# Side-chain swaps in a minibinder against a Gemmobacter ABM domain protein

A proline marked one side of the binding site, its rigid, nonpolar ring lying between a methionine-rich patch and a strand with accessible backbone groups. It belonged to the target, an ABM domain-containing protein from Gemmobacter, which was paired with a helical minibinder of 64 residues. However plausible they seem, all structures and binding effects here were computed, not measured.

Target sequence: MTILKAILGSMLLMAPADAMAGNGGGAPGGVLELVRFRLVAGHDEGVFLAAAKGTEGLLAAQAGFVSRRLVSDGKGGWLDMVEWSSLDAAQRGAEQVMAEAAFAPFMAMIDPASVQMEHLPIRWQMGD

Starting binder: MSSETQFAIILFLARADDPEKREKAKEEAKKFLKEMKEKEEKGELTEQERRMVKKAKEILEELQ

A model of the two together, with the target as the first chain:
Amino acid sequence: MTILKAILGSMLLMAPADAMAGNGGGAPGGVLELVRFRLVAGHDEGVFLAAAKGTEGLLAAQAGFVSRRLVSDGKGGWLDMVEWSSLDAAQRGAEQVMAEAAFAPFMAMIDPASVQMEHLPIRWQMGD
Amino acid sequence: MSSETQFAIILFLARADDPEKREKAKEEAKKFLKEMKEKEEKGELTEQERRMVKKAKEILEELQ
């Protein structure tokens, strides 16, 4: 058992309120998770995008996942934007997927020193 | 640097397949836990931060 799986298993066992956190539907209670970062030097953007796409199934399977967009500024800056139905869903989902082996290639290309993260409550939105 | 960013950095380092990054994760987790303990003693620790503290302790124990 890898350290990553042991951490994930412990978290799931010690979070008895999970069933109550799953009732957040609609715009009230939703959050936008923003992760801004730069890549480790020498990585090809096409390789990075392929690794990011490799995480699609993991995120889509998480309770409370709504949508995701990965954008860039053309100057080496990246922003991974994930909408979750609640902050609790975002925290559990992110920890769960980051522990999975399929998430590792994506994470390995990100420079940890450049990472900035925040969760922002959605106060209003429109469109599809 | 926000507590969310500090915690994210710990996770990114801890999940790396790189012994030096895992050692750095231990250092960052200890620093984070000290800072959150100080916030707790002042009554300023948020529920989100309490959850991150719990996870940072678990990560630190698993890396040692």

In the starting model, the binder's first helix ran across target M98, M107, I110 and P112 and along the strand from Q116 to H119. Its third helix met a more polar area around target Q91 and E95. Each design was made by swapping binder residues in the current lead, the best design up to that point, and was compared with that lead.

1. L13A/Q48H was predicted to bind better and became the current lead. In the first helix, alanine kept the leucine's contact with target P112. In the third, H48 gave up the glutamine's contact with target L87, stayed against Q91 and added a hydrogen bond to E95. Binder R51 also gained a salt bridge to E95, while binder I9 and K21 reached P112. The new polar links may have helped, but neither swap was tested alone.

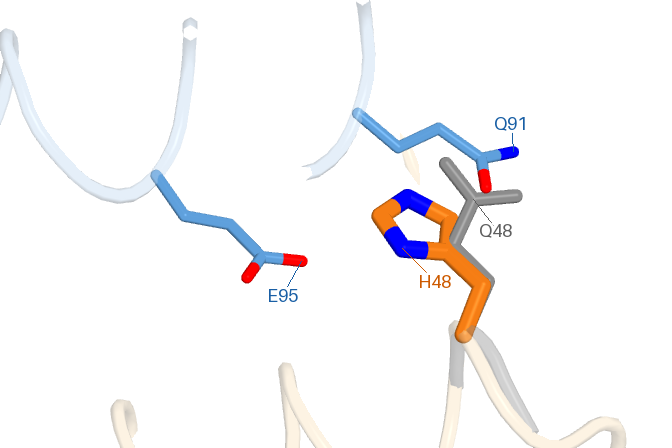
Binder swap Q48H near target Q91 and E95, with the old binder laid onto the new pose, the old side chain gray, the new one orange and target residues blue. The close-ups each come from a single predicted structure, whose polar contacts are dashed; the text counts only contacts that most of the models share.

2. T5A/H48E was predicted to bind far worse. In the lead, T5 of the first helix had hydrogen-bonded to the backbone of target M117, and H48 to target E95. The variant could not be placed reliably, so its contacts were unknown. Alanine lacks the threonine's hydroxyl, and glutamate would bring a negative charge toward E95; either could have done the damage.

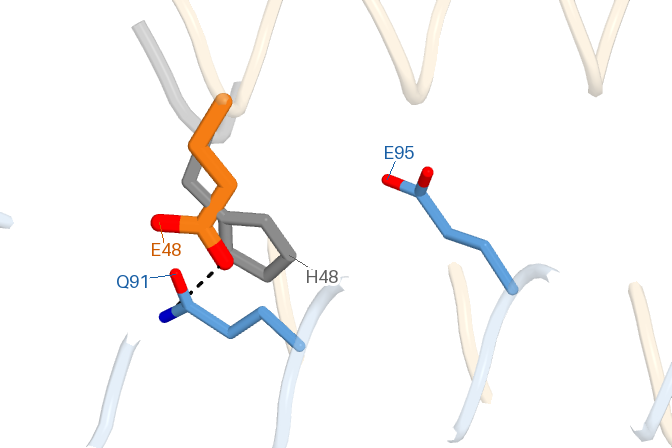
Binder swap H48E beside target Q91 and E95.

3. With I9F/H48R, the binder was predicted to bind worse. The phenylalanine in the first helix kept the isoleucine's contact with target P112 and extended to A113. R48 lay against target L87 and Q91 but lacked the histidine's hydrogen bond to E95, and the binder moved on the target. The missing bond and the added bulk were both possible causes.

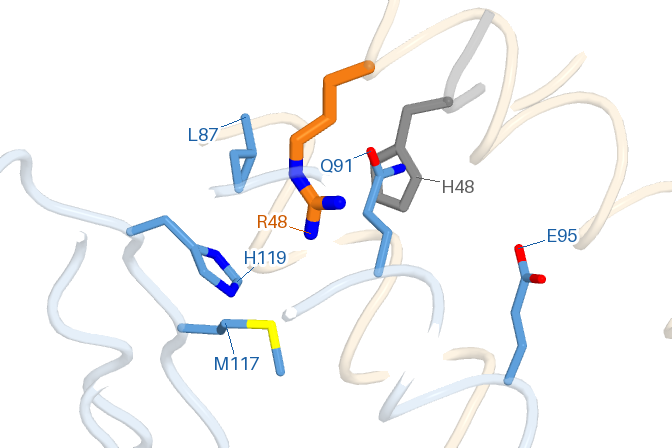
Binder swap H48R with target L87, Q91, E95, M117 and H119.

4. T5V/I9A gave a design predicted to bind much worse, with no dependable bound arrangement. Valine has nearly the shape of threonine, but its side chain cannot hydrogen-bond to the backbone of target M117. Alanine removed most of the side chain that had rested on target P112. Both designs lacking the T5 hydroxyl had fared badly, which suggested that it mattered, though each carried a second swap.

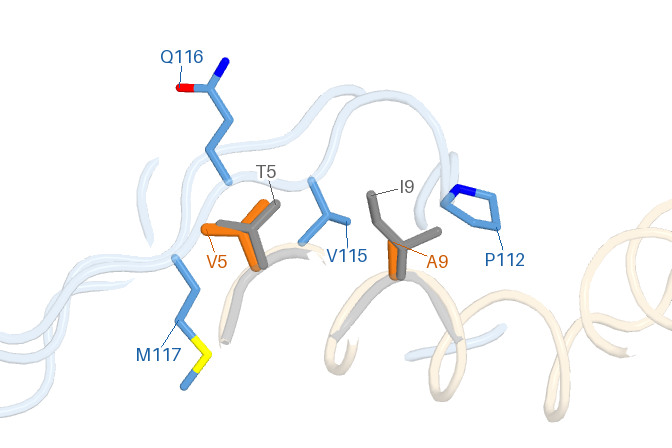
Binder swaps T5V/I9A, laid onto the earlier design's pose, with target P112, V115, Q116 and M117.

5. F12V was predicted to bind better and was carried forward. From the first helix, the phenylalanine had spread over target M98, M107, I110, P112 and V115. Valine touched only I110 and P112, while binder I9 picked up V115. The shorter reach did not itself explain the gain, but a compact side chain may have let the helix settle more comfortably against the target.

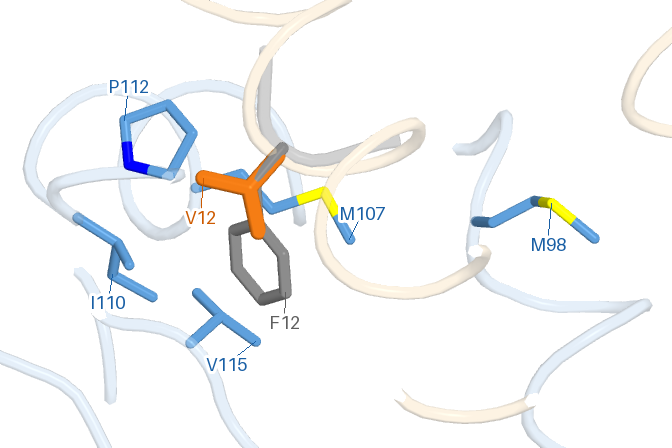
Binder swap F12V among target M98, M107, I110, P112 and V115.

6. The H48S design was predicted to bind worse. In the current lead, the histidine leaned on target Q91 and hydrogen-bonded to it, whereas serine only grazed Q91 and E95. Serine can form hydrogen bonds too, but was probably too short to make them across this gap.

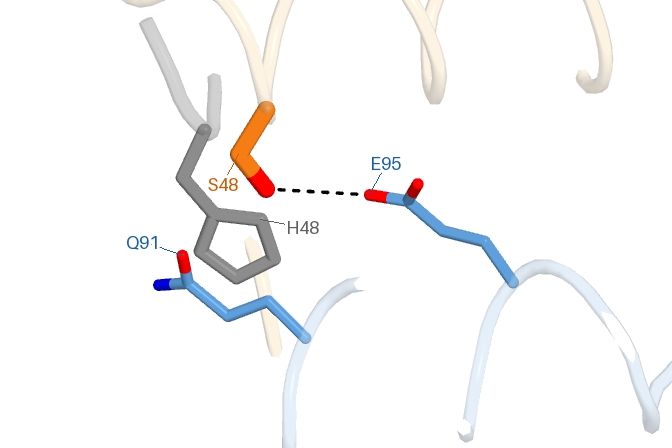
Binder swap H48S near target Q91 and E95.

7. I9F/K55I was predicted to bind far worse. F9 stayed on target P112 but traded V115 for A113. In the third helix, K55 had scarcely reached target E95, while isoleucine sat against both E95 and M98. The binder moved, as in the earlier design containing F9, which hinted that the ring fitted poorly. Placing a nonpolar group beside the charge of E95 may also have been costly.

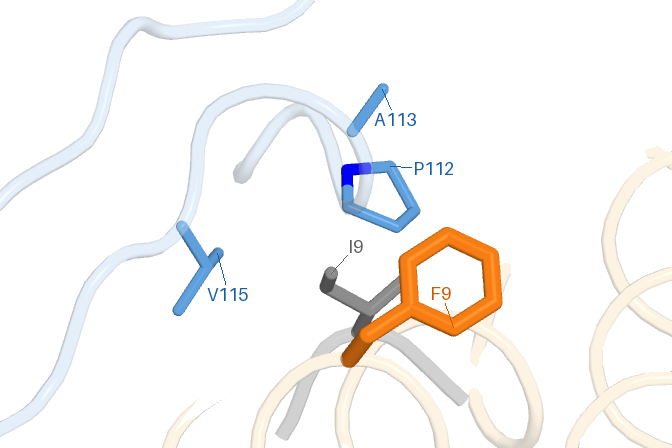
Binder swap I9F with target P112, A113 and V115.

8. E4T/L11I left predicted binding about the same, and the lead was kept. Near the start of the first helix, threonine replaced the glutamate's hydrogen bond to target H119 with a contact on M117. I11 retained the leucine's contact with target M98 and added M107. The swaps may each have been neutral, or their effects may have cancelled.

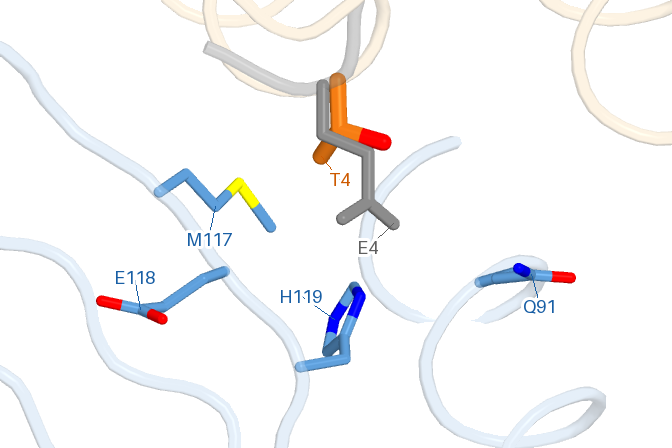
Binder swap E4T with target Q91, M117, E118 and H119.

9. E4I/R15H, predicted to bind better, became the current lead. I4 lost the hydrogen bond to target H119 and lay on M117, a natural partner for a nonpolar side chain. At the other end of the helix, H15 kept the arginine's contacts with target A104 and M107 but not its hydrogen bonds to the backbone of M98 and A99. Close packing may have been worth more than bonds made by long, flexible, charged side chains, although the share of each swap was unresolved.

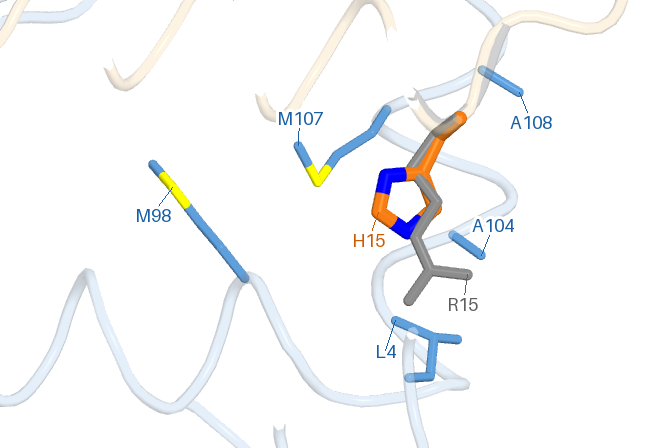
Binder swap R15H, with the old binder laid onto the new pose, near target L4, M98, A104, M107 and A108.

10. After I4N/H48T, the binder was predicted to bind much worse. N4 left target M117 and met target M14 as the binder changed position. T48 kept a hydrogen bond to target Q91 but lost the one the lead's histidine made to E95. Binder R51 also lost its packing against E95, though binder V12 gained target V115. Both helices had given up contacts, so neither swap could be singled out.

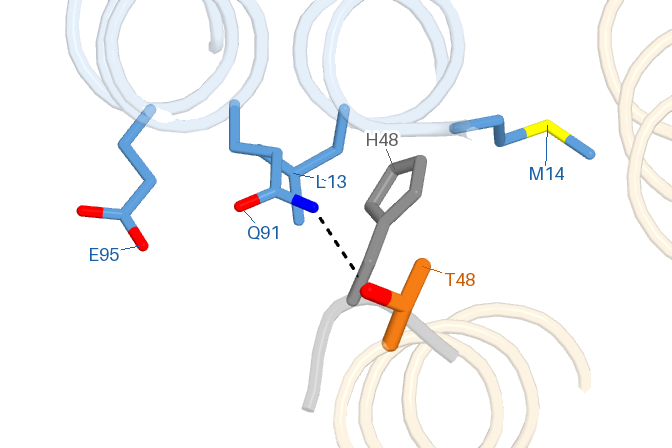
Binder swap H48T with target L13, M14, Q91 and E95.

11. V12L/H48Q was predicted to bind far worse. V12 had nestled among target M107, I110 and P112, and H48 had bonded to target Q91 and E95. No trustworthy complex emerged for comparison. Leucine may have suited the patch less well than valine, or glutamine may have missed E95, as it had in the starting binder.

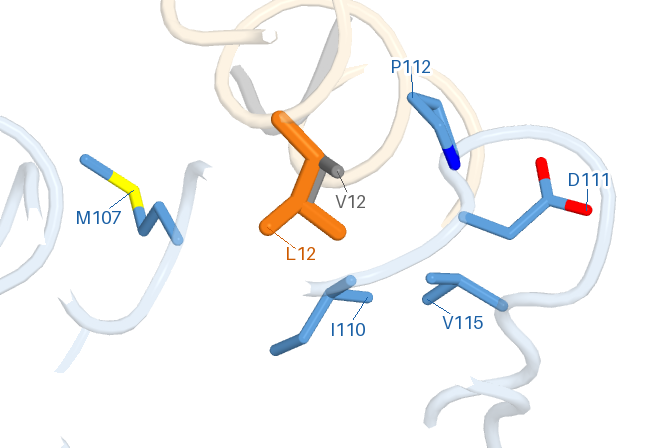
Binder swap V12L among target M107, I110, D111, P112 and V115.

12. I9Q was predicted to bind better and took over as the current lead. Glutamine preserved the isoleucine's contacts with target P112 and V115, added A113, and hydrogen-bonded to the backbone of A113 and V115. The gain belonged to this swap alone. Most likely the carbon stem supplied the packing while the terminal amide paired with backbone groups that a hydrocarbon could not satisfy.

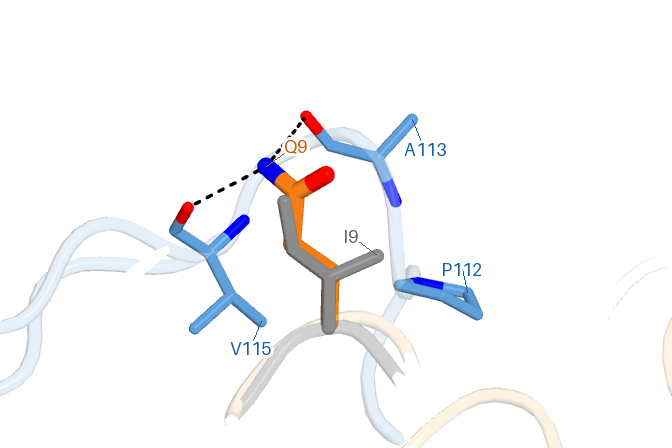
Binder swap I9Q beside target P112, A113 and V115.

13. The Q9V/H15V design was predicted to bind much worse. V9 still touched target P112 and V115, but the backbone hydrogen bonds were gone. V15 stayed on target M107 and exchanged A104 for A108, while binder L11 lost M107. The result agreed with a role for the Q9 amide, though the changes around position 15 could also have contributed.

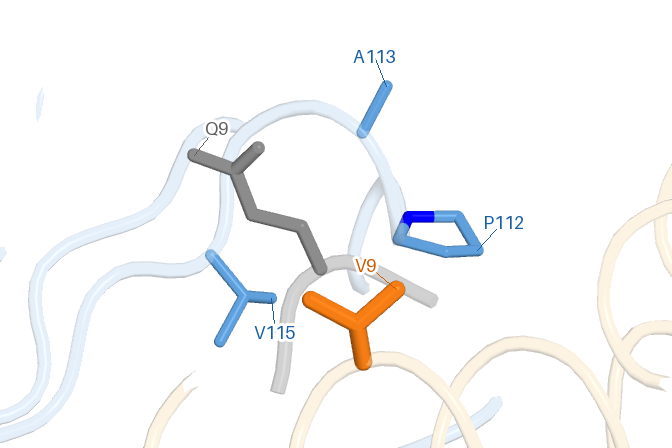
Binder swap Q9V beside target P112, A113 and V115.

14. I4Y was predicted to bind far worse. Isoleucine had rested on target M117, whereas tyrosine, despite its size, only brushed it. The long, rigid aromatic side chain apparently could not present its surface to the methionine from this point on the helix.

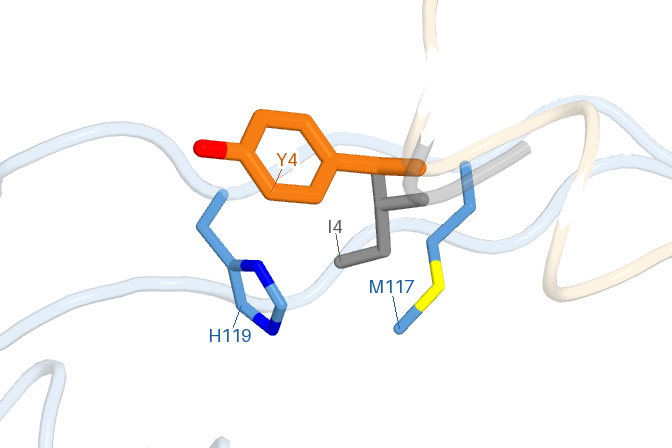
Binder swap I4Y near target M117 and H119.

15. With A13T/R51H, the design was predicted to bind much worse, and its placement on the target was uncertain. A13 had sat against target P112. R51 had hydrogen-bonded to target Q91 and formed a salt bridge with E95, despite lying beside the positive charge of target R92. A shorter, mostly neutral histidine would probably forfeit that bridge, and a branched threonine might crowd the proline.

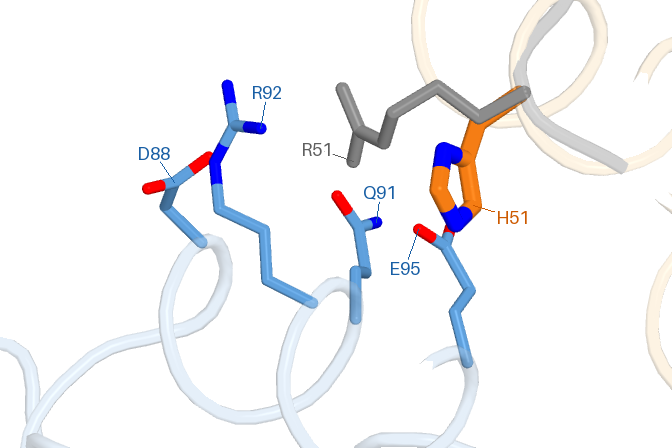
Binder swap R51H, laid onto the earlier design's pose, with target D88, Q91, R92 and E95.

16. D17E made no real difference to predicted binding and was not kept. In the loop after the binder's first helix, aspartate and glutamate alike only skimmed target A108. A slightly longer side chain of the same charge seemed to matter little at this rim of the interface.

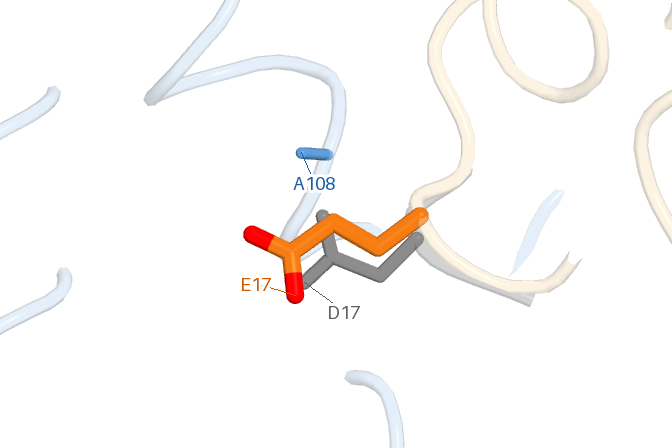
Binder swap D17E near target A108.

The best binder overall was design 12, which carried E4I/I9Q/F12V/L13A/R15H/Q48H. It was predicted to bind far better than the starting binder, and its interface was modelled with confidence.

Final binder: MSSITQFAQILVAAHADDPEKREKAKEEAKKFLKEMKEKEEKGELTEHERRMVKKAKEILEELQ

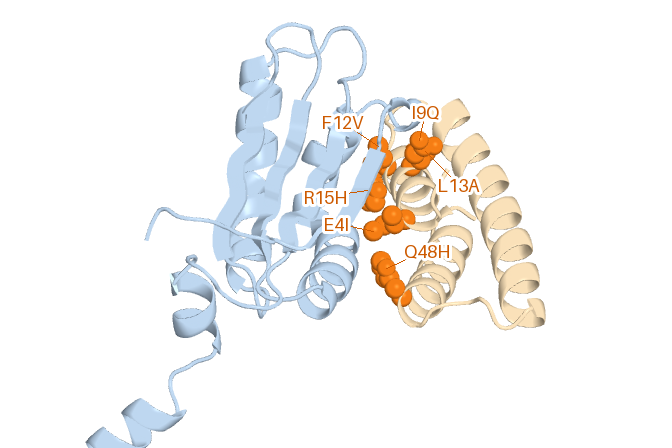
The whole final complex, with the target pale blue, the binder pale orange and side chains that differ from the start as orange spheres.

Along the target strand and the loop before it, the predictions favored a first helix that combined packing with hydrogen bonds to the backbone. Binder Q9 bonded to target A113 and V115, and binder T5 to M117, although T5 was only ever changed alongside another residue. Binder I4 and A8 supplied nonpolar cover for M117. Around target P112 they favored compact side chains, most clearly valine at binder position 12, with alanine at 13. Binder L11 and H15 covered the neighboring patch of target M98, A104 and M107.

On the third helix, the predictions favored polar side chains able to engage both target Q91 and E95: histidine at binder position 48 and a positively charged arginine at 51. The clearest choices to avoid, each isolated by a single swap, were tyrosine at 4, phenylalanine at 12 and serine at 48. Paired swaps argued more tentatively against removing the hydroxyl at 5, placing phenylalanine or a small nonpolar residue at 9, putting an acid at 48, or giving up the arginine at 51.